# Case Study: A Helical Minibinder Against a PFL Domain-Containing Protein

The target is a PFL domain-containing protein from Streptomyces.

Target sequence: MNSRAAEGIPVDVETMRRTIDRALVLRSKPLVRTELEELEGLLRGHIEVILPDAVQRTERLWRGSREWYLDRSTLGTVANNVRLGLGDEPMGNYVHVTRLARDCGWLLSRHAERASS

Starting binder sequence: SIRAFNAINQLSGQMKLFEDLGASEEAEEIRQNLKKIRAMTDSEDQIAEANKVFKKMSPKLLKALQQ

In silico complex, binder last:
Amino acid sequence: MNSRAAEGIPVDVETMRRTIDRALVLRSKPLVRTELEELEGLLRGHIEVILPDAVQRTERLWRGSREWYLDRSTLGTVANNVRLGLGDEPMGNYVHVTRLARDCGWLLSRHAERASS
Amino acid sequence: SIRAFNAINQLSGQMKLFEDLGASEEAEEIRQNLKKIRAMTDSEDQIAEANKVFKKMSPKLLKALQQ
Repeated sequence: MNSRAAEGIPVDVETMRRTIDRALVLRSKPLVRTELEELEGLLRGHIEVILPDAVQRTERLWRGSREWYLDRSTLGTVANNVRLGLGDEPMGNYVHVTRLARDCGWLLSRHAERASS
Repeated sequence: SIRAFNAINQLSGQMKLFEDLGASEEAEEIRQNLKKIRAMTDSEDQIAEANKVFKKMSPKLLKALQQ
């Protein structure tokens, strides 16, 4: 029932979009730690499902092209962000969770554009 | 450095939140500070200044979130 950390797991775009939207409209509860912890865990799981597929798809691009370099750089940043976790500063945690939501959204948009190739 | 990258990334995230909330004056203030910070050559100066700006703007972000 838990996390899906293995390659080959289908991407549940609808669920991931709901998590993204929930994180981005967190205005009424922006600093509630338990809410941020739940969202951070969900977003981390979503990113961990998509990220390997995104890396593999980027390696299909023309190696050395501008798009290839930019995608590799962005994917490195996403991987870095997902490893950071929450700290003690509530505002920093809120900013972090919204960044994870944006990273997850970027991964989903790239996934949709490349699904047929 | 990774620490400077993380501090700048955090501040950039705060800027995006102000933009999403329609707080364009606050977002623009952060954008101008990011320009100055990215132009610095010393990564410890970048970290210190990015953290300073982030702390300065956090009460304003909290106020904007409550509207």

Every structure and every binding outcome described here came from a structure prediction model; none was measured in a laboratory.

## Round 1: Q10F/Q14L

Both mutations were in the binder's helix 1. Q10 lay lightly against the target's G92 and V95, and Q14 made slight contact with V95. By the score, the double mutant was far inferior to the starting design, which remained the running best. F10 now packed against G92 and V95, and L14 against V95, but the binder's F54 lost its own contact with V95. Perhaps the larger side chains crowded F54 out.

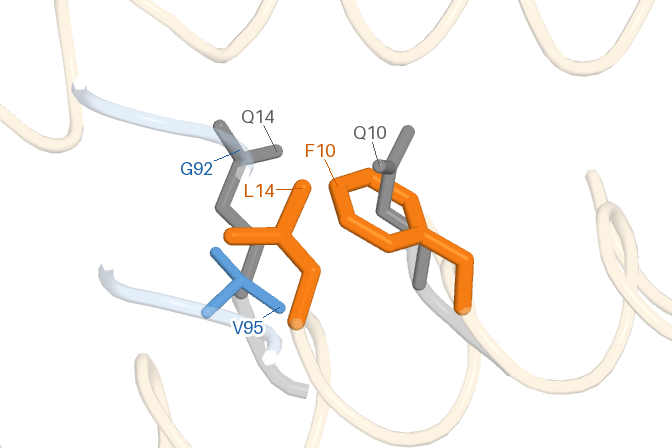
Close-up of Q10F/Q14L, with the old side chains in gray, the new ones in orange and the target's G92 and V95 in blue. Dashes in these pictures mark polar contacts in a single prediction; the text counts only contacts that most of the models share.

## Round 2: N6T/L62F

N6, in helix 1, hydrogen-bonded to the target's N80, while L62, in helix 3, packed against M91. The calculation strongly disfavored this pair, and neither mutation was kept. The model could not place the variant with confidence, so its new contacts cannot be read. One possible reason is size: phenylalanine is bulkier than leucine and may not have fitted at position 62.

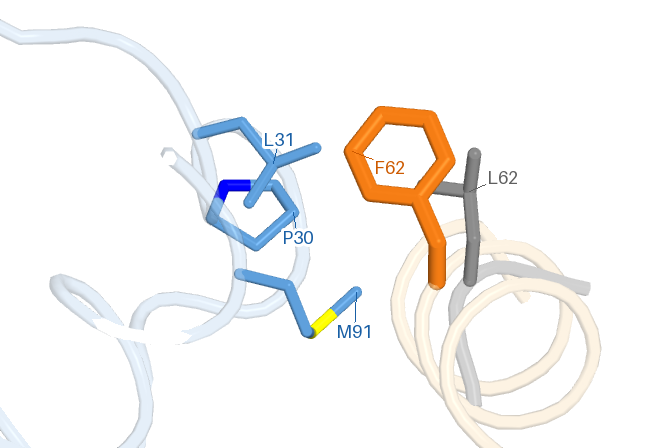
Close-up of L62F, laid onto the earlier design's pose, near the target's P30, L31 and M91.

## Round 3: L61F/L65I

Here two leucines of helix 3 were replaced. L61 packed on the target's M91, and L65 on R27 and Y94. The modelled interface deteriorated, though not as drastically as in the rounds before, and the running best was unchanged. F61 kept M91 and added Y94, whereas I65 kept only a light touch on R27. The branched isoleucine probably filled the space beside Y94 less well than leucine had.

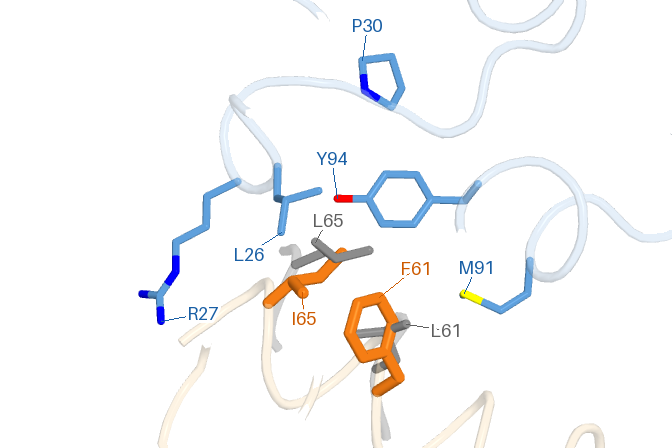
Close-up of L61F/L65I beside the target's L26, R27, P30, M91 and Y94.

## Round 4: L61Q/L65I/Q67D

The same two leucines changed again, this time with glutamine at 61. Q67, in the loop at the binder's end, had no steady contact with the target. Predicted affinity fell sharply, and the starting design was retained. No reliable pose emerged from which to read contacts. A likely contributor is polarity, since glutamine is a poor substitute for leucine against the hydrophobic M91.

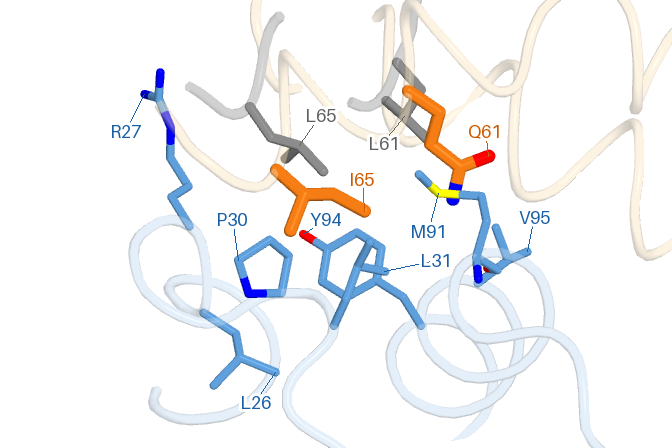
Close-up of L61Q/L65I, laid onto the earlier design's pose, near the target's R27, P30, L31, M91 and Y94.

## Round 5: N9L/K16F/L62R

In helix 1, N9 hydrogen-bonded to the target's N81 and R99, and K16 lightly touched R102. In helix 3, L62 packed on M91. This triple mutant was a much poorer predicted binder, so none of its changes was carried forward. Its position on the target was too uncertain to interpret. Leucine's side chain cannot form hydrogen bonds, so N9L may have cost the links to N81 and R99.

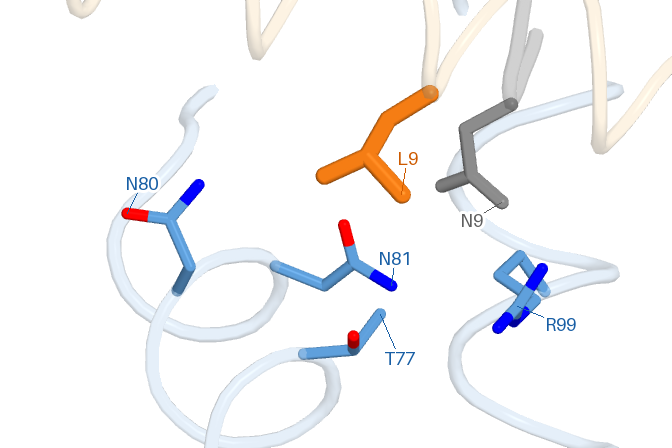
Close-up of N9L near the target's T77, N80, N81 and R99.

## Round 6: L17K/D20N/L61Q

L17, in helix 1, packed against the target's Y94, V95 and T98. One turn further along, D20 formed a salt bridge with R102, and L61 of helix 3 rested on M91. By the score the variant was far inferior, and the running best stood. Again the model gave no trustworthy pose. D20N removed the negative charge that had faced R102, which plausibly weakened that end of the interface.

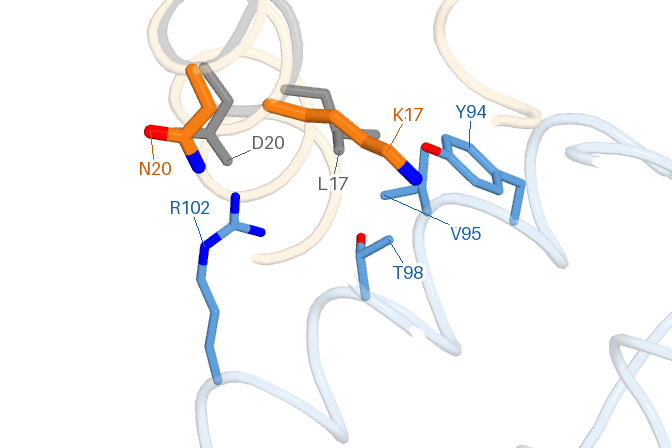
Close-up of L17K/D20N, laid onto the earlier design's pose, near the target's Y94, V95, T98 and R102.

## Round 7: L17Y/F54Q

L17 held the target's Y94, V95 and T98, and F54, in helix 3, packed on M91, G92 and V95. The calculation disfavored the pair by a clear but not extreme margin, and neither mutation was adopted. The binder settled in a different pose, in which Y17 only grazed R99 and R102 while Q54 packed on E89. Replacing aromatic F54 with a polar side chain probably weakened the hydrophobic contact around M91 and V95.

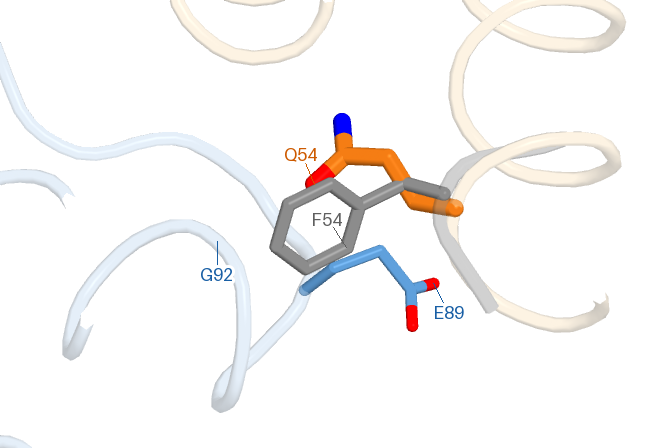
Close-up of F54Q near the target's E89 and G92, with the old binder laid onto the new pose.

## Round 8: F54Y/S58R/L65H

All three positions lie in helix 3. F54 packed on the target's M91, G92 and V95, S58 on M91, and L65 on R27 and Y94. The predicted affinity dropped steeply, leaving the starting design as the running best. No contacts could be assigned with confidence. Arginine is far larger than serine and carries a charge, so S58R may have been hard to accommodate against M91.

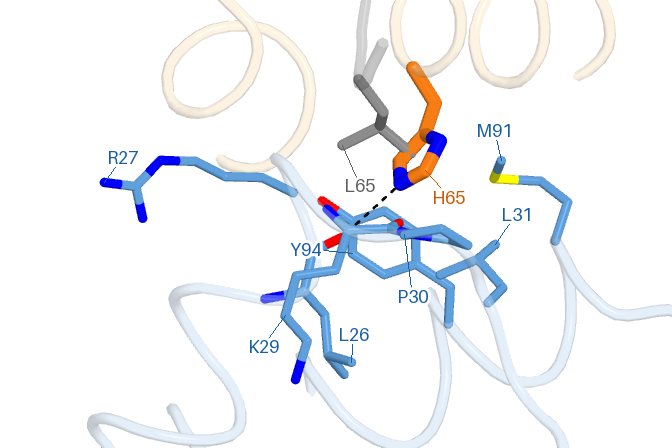
Close-up of L65H near the target's R27, P30, L31, M91 and Y94.

## Round 9: N9Q/Q10R/M15K

These mutations fell in helix 1. N9 hydrogen-bonded to the target's N81 and R99, Q10 brushed G92 and V95, and M15 had no steady contact. The triple mutant was a better predicted binder and became the running best, with all three changes carried forward. Q9 now reached R99 through its backbone, R10 still lay lightly on G92 and V95, and K15 remained without a steady contact. Elsewhere, the backbone of A64 gained a hydrogen bond to R27. These modest shifts do not clearly explain the gain.

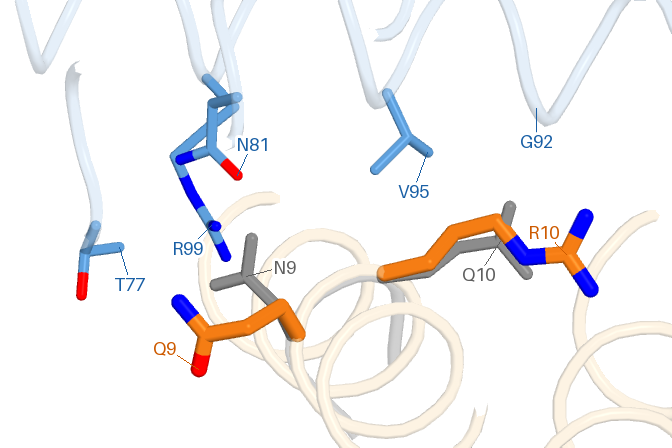
Close-up of N9Q/Q10R near the target's T77, N81, G92, V95 and R99.

## Round 10: L62F/L65R

In the new running best, L62 packed on the target's L31 and M91, and L65 on P30 and Y94. The modelled interface deteriorated badly, and both leucines were kept. The variant's pose was not reliable enough to show what replaced those contacts. L65R would bring a positive charge into the neighborhood of the target's R27, a plausible source of repulsion.

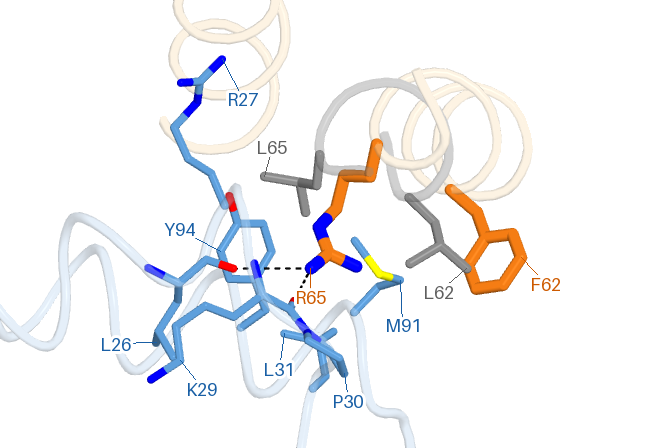
Close-up of L62F/L65R near the target's R27, P30, L31, M91 and Y94.

## Round 11: Q9N/S58A

Q9N restored the starting residue at position 9, where Q9 had bonded to the target's R99 through its backbone. S58, in helix 3, packed on M91. By the score the variant was on a par with the running best, which was left as it was. N9 recovered side-chain hydrogen bonds to N81 and R99 and kept the backbone bond, while A58 still packed on M91. Small residues apparently serve equally well at position 58.

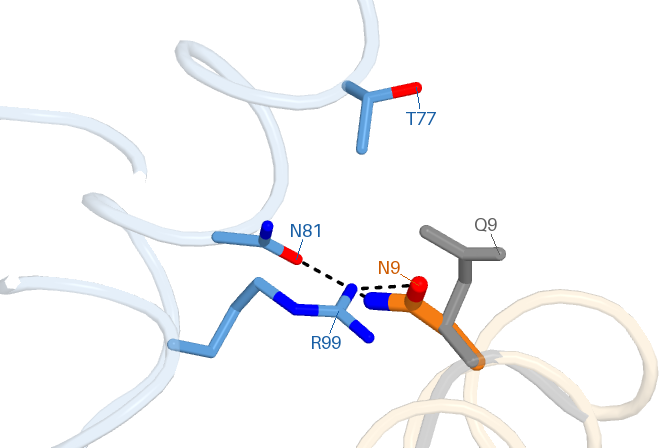
Close-up of Q9N near the target's T77, N81 and R99.

## Round 12: F5W/L21V

F5, near the start of helix 1, packed on the target's T77, and L21, near its other end, lightly touched R27. The calculation disfavored the pair by a wide margin, so both original residues stayed. Yet W5 packed on both T77 and N80, and V21 packed on R27. The contacts therefore do not explain the loss.

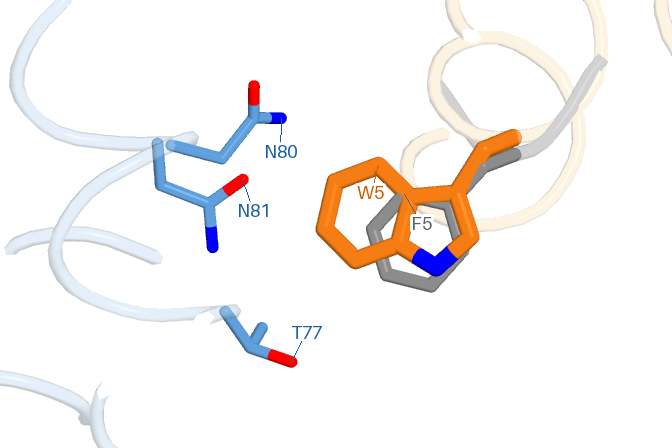
Close-up of F5W near the target's T77, N80 and N81.

## Round 13: R10F/A64D

R10 made light contact with the target's G92 and V95, and A64, in helix 3, bonded to R27 through its backbone. This variant was a far poorer predicted binder, and the running best did not change. The pose shifted: F10 packed on R27, L31, M91 and Y94, while D64 had no steady contact. The hydrophobic ring at position 10 may have drawn the binder into a less favorable arrangement.

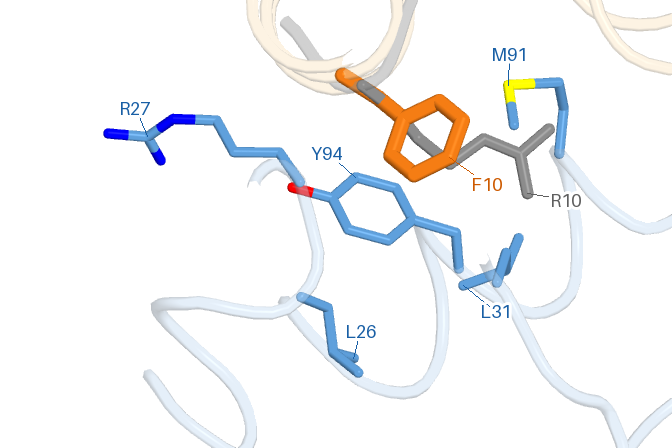
Close-up of R10F near the target's L26, R27, L31, M91 and Y94, with the old binder laid onto the new pose.

## Round 14: Q9N/Q14M

Q9N returned, now paired with a change at Q14, which lightly touched the target's V95. Q9 still had its backbone bond to R99. Predicted affinity rose, and the double mutant became the running best, with N9 and M14 carried forward. N9 bonded to N81 and R99 as before, and M14 touched M91 as well as V95, although A64 lost its bond to R27. Methionine's long hydrophobic chain may suit this spot, but the pair was not separated here.

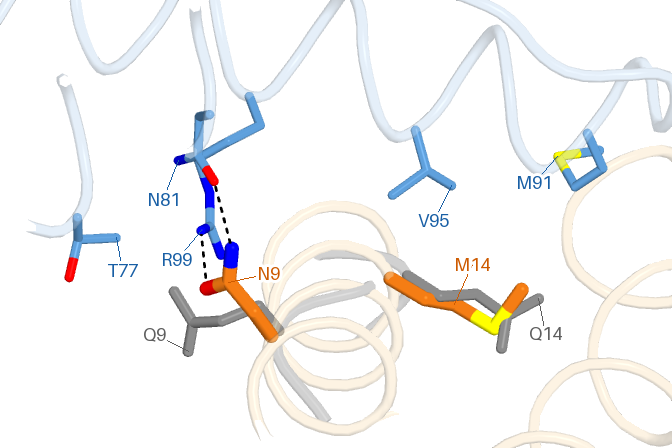
Close-up of Q9N/Q14M near the target's T77, N81, M91, V95 and R99.

## Round 15: M14L/A64F

M14 made light contact with the target's M91 and V95, and A64 with R27. The double mutant was far inferior by the score, and M14 and A64 were retained. L14 touched only V95, and F64 had no steady contact. Further away, F5 lost T77, L21 lost R27 and F54 lost M91. The much larger side chain at position 64 may have disturbed the fit.

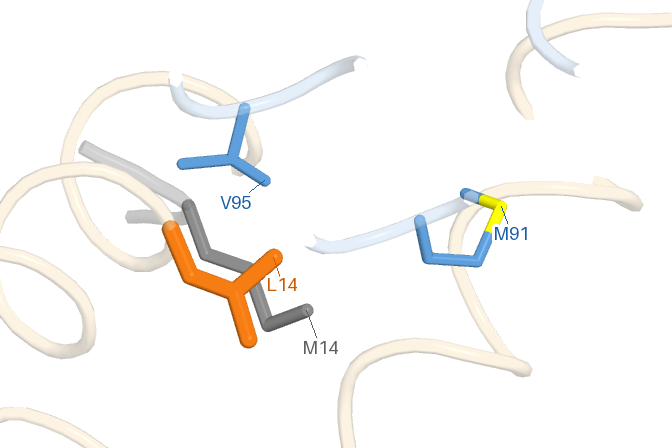
Close-up of M14L near the target's M91 and V95.

## Round 16: L17F/D20K

L17 packed on the target's Y94, V95 and T98, and D20 held R102 in a salt bridge. The modelled interface deteriorated greatly, and neither change was accepted. No dependable pose was found. D20K would set a positive charge against the positive R102, so repulsion is a reasonable suspect.

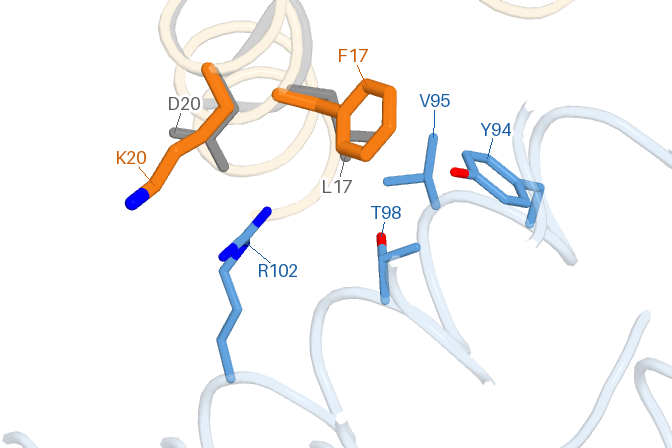
Close-up of L17F/D20K, laid onto the earlier design's pose, near the target's Y94, V95, T98 and R102.

## Round 17: G13A/K16I

G13 lightly touched the target's V95 and R99, and K16 packed on R102, both from helix 1. The calculation favored the pair, which was carried forward into a new running best. A13 now packed on R99, and I16 stayed packed on R102, though N9 lost its bond to R99. Removing lysine's positive charge beside R102 may have eased repulsion.

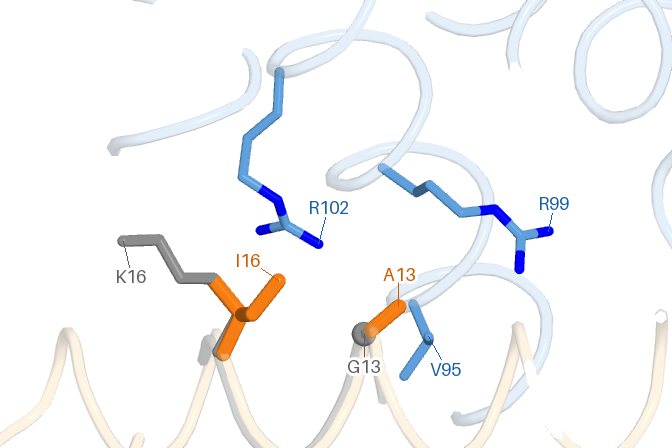
Close-up of G13A/K16I near the target's V95, R99 and R102.

## Round 18: I2E/N9Q/A13S

I2, at the binder's start, lightly touched the target's N80, N9 hydrogen-bonded to N81, and A13 packed on R99. The triple mutant was a poorer predicted binder, and the running best was kept. E2 touched N80 and R83, Q9 lightly touched T77 and R99, and S13 both packed on and bonded to R99. L65 also gained R27. With contacts both lost and gained, the cause is unclear.

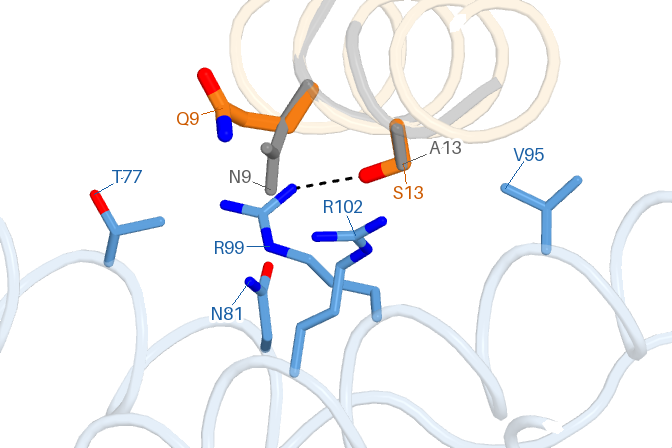
Close-up of N9Q/A13S near the target's T77, N81, V95, R99 and R102.

## Round 19: F5Q/R10V/A64F

F5 packed on the target's T77, R10 now formed a salt bridge with E89, and A64 lightly touched R27. Predicted affinity fell heavily, and all three mutations were dropped. Q5 had no steady contact, V10 only grazed V95, F64 still touched R27, and N9 lost N81. Valine has no charge with which to answer E89, which probably contributed.

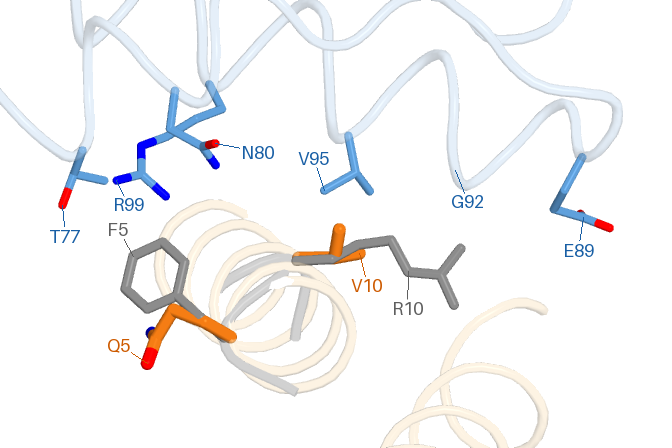
Close-up of F5Q/R10V near the target's T77, N80, E89, G92, V95 and R99.

## The final design

The best design was the one from round 17. It differs from the start by Q10R/G13A/Q14M/M15K/K16I and was far superior to it by the score.

Final binder sequence: SIRAFNAINRLSAMKILFEDLGASEEAEEIRQNLKKIRAMTDSEDQIAEANKVFKKMSPKLLKALQQ

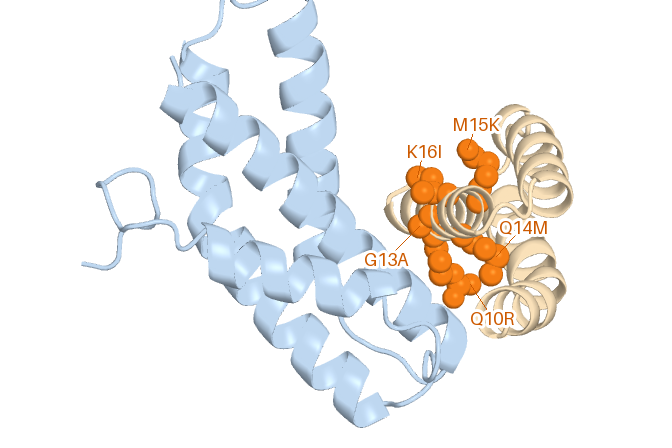
The whole final complex, with the target in pale blue, the binder in pale orange and the side chains that differ from the start as orange spheres.

## What this target wants from a binder

The predictions favor a hydrophobic core facing the target's M91, Y94 and V95. Leucine is the safest choice at binder positions 17, 61, 62 and 65, and phenylalanine at 54. Every replacement tried there scored worse, whether polar, charged or aromatic, though always alongside other changes. Position 58 needs something small: serine and alanine looked equivalent, while arginine appeared in a failed combination.

Around this core, charge and polarity matter. Aspartate at 20 suits the target's R102, and arginine at 10 can pair with E89. Asparagine at 6 and 9 can bond to N80 and N81. Glutamine at 9 gave mixed results, and leucine there appeared only in a much weaker variant. Phenylalanine at 5 covers T77, and neither tryptophan nor glutamine improved on it in combination.

Alanine at 13, methionine at 14 and isoleucine at 16 arrived in favored pairs, so their separate contributions remain unproven. Leucine at 14 was twice part of a much poorer variant. Alanine at 64 is best left alone, since both aspartate and phenylalanine accompanied large losses.

What to avoid, then, is polar or charged residues against the M91 surface, positive charge facing R102, and bulk at 58 or 64. Extra contacts alone are no guarantee: several variants gained them and still scored worse.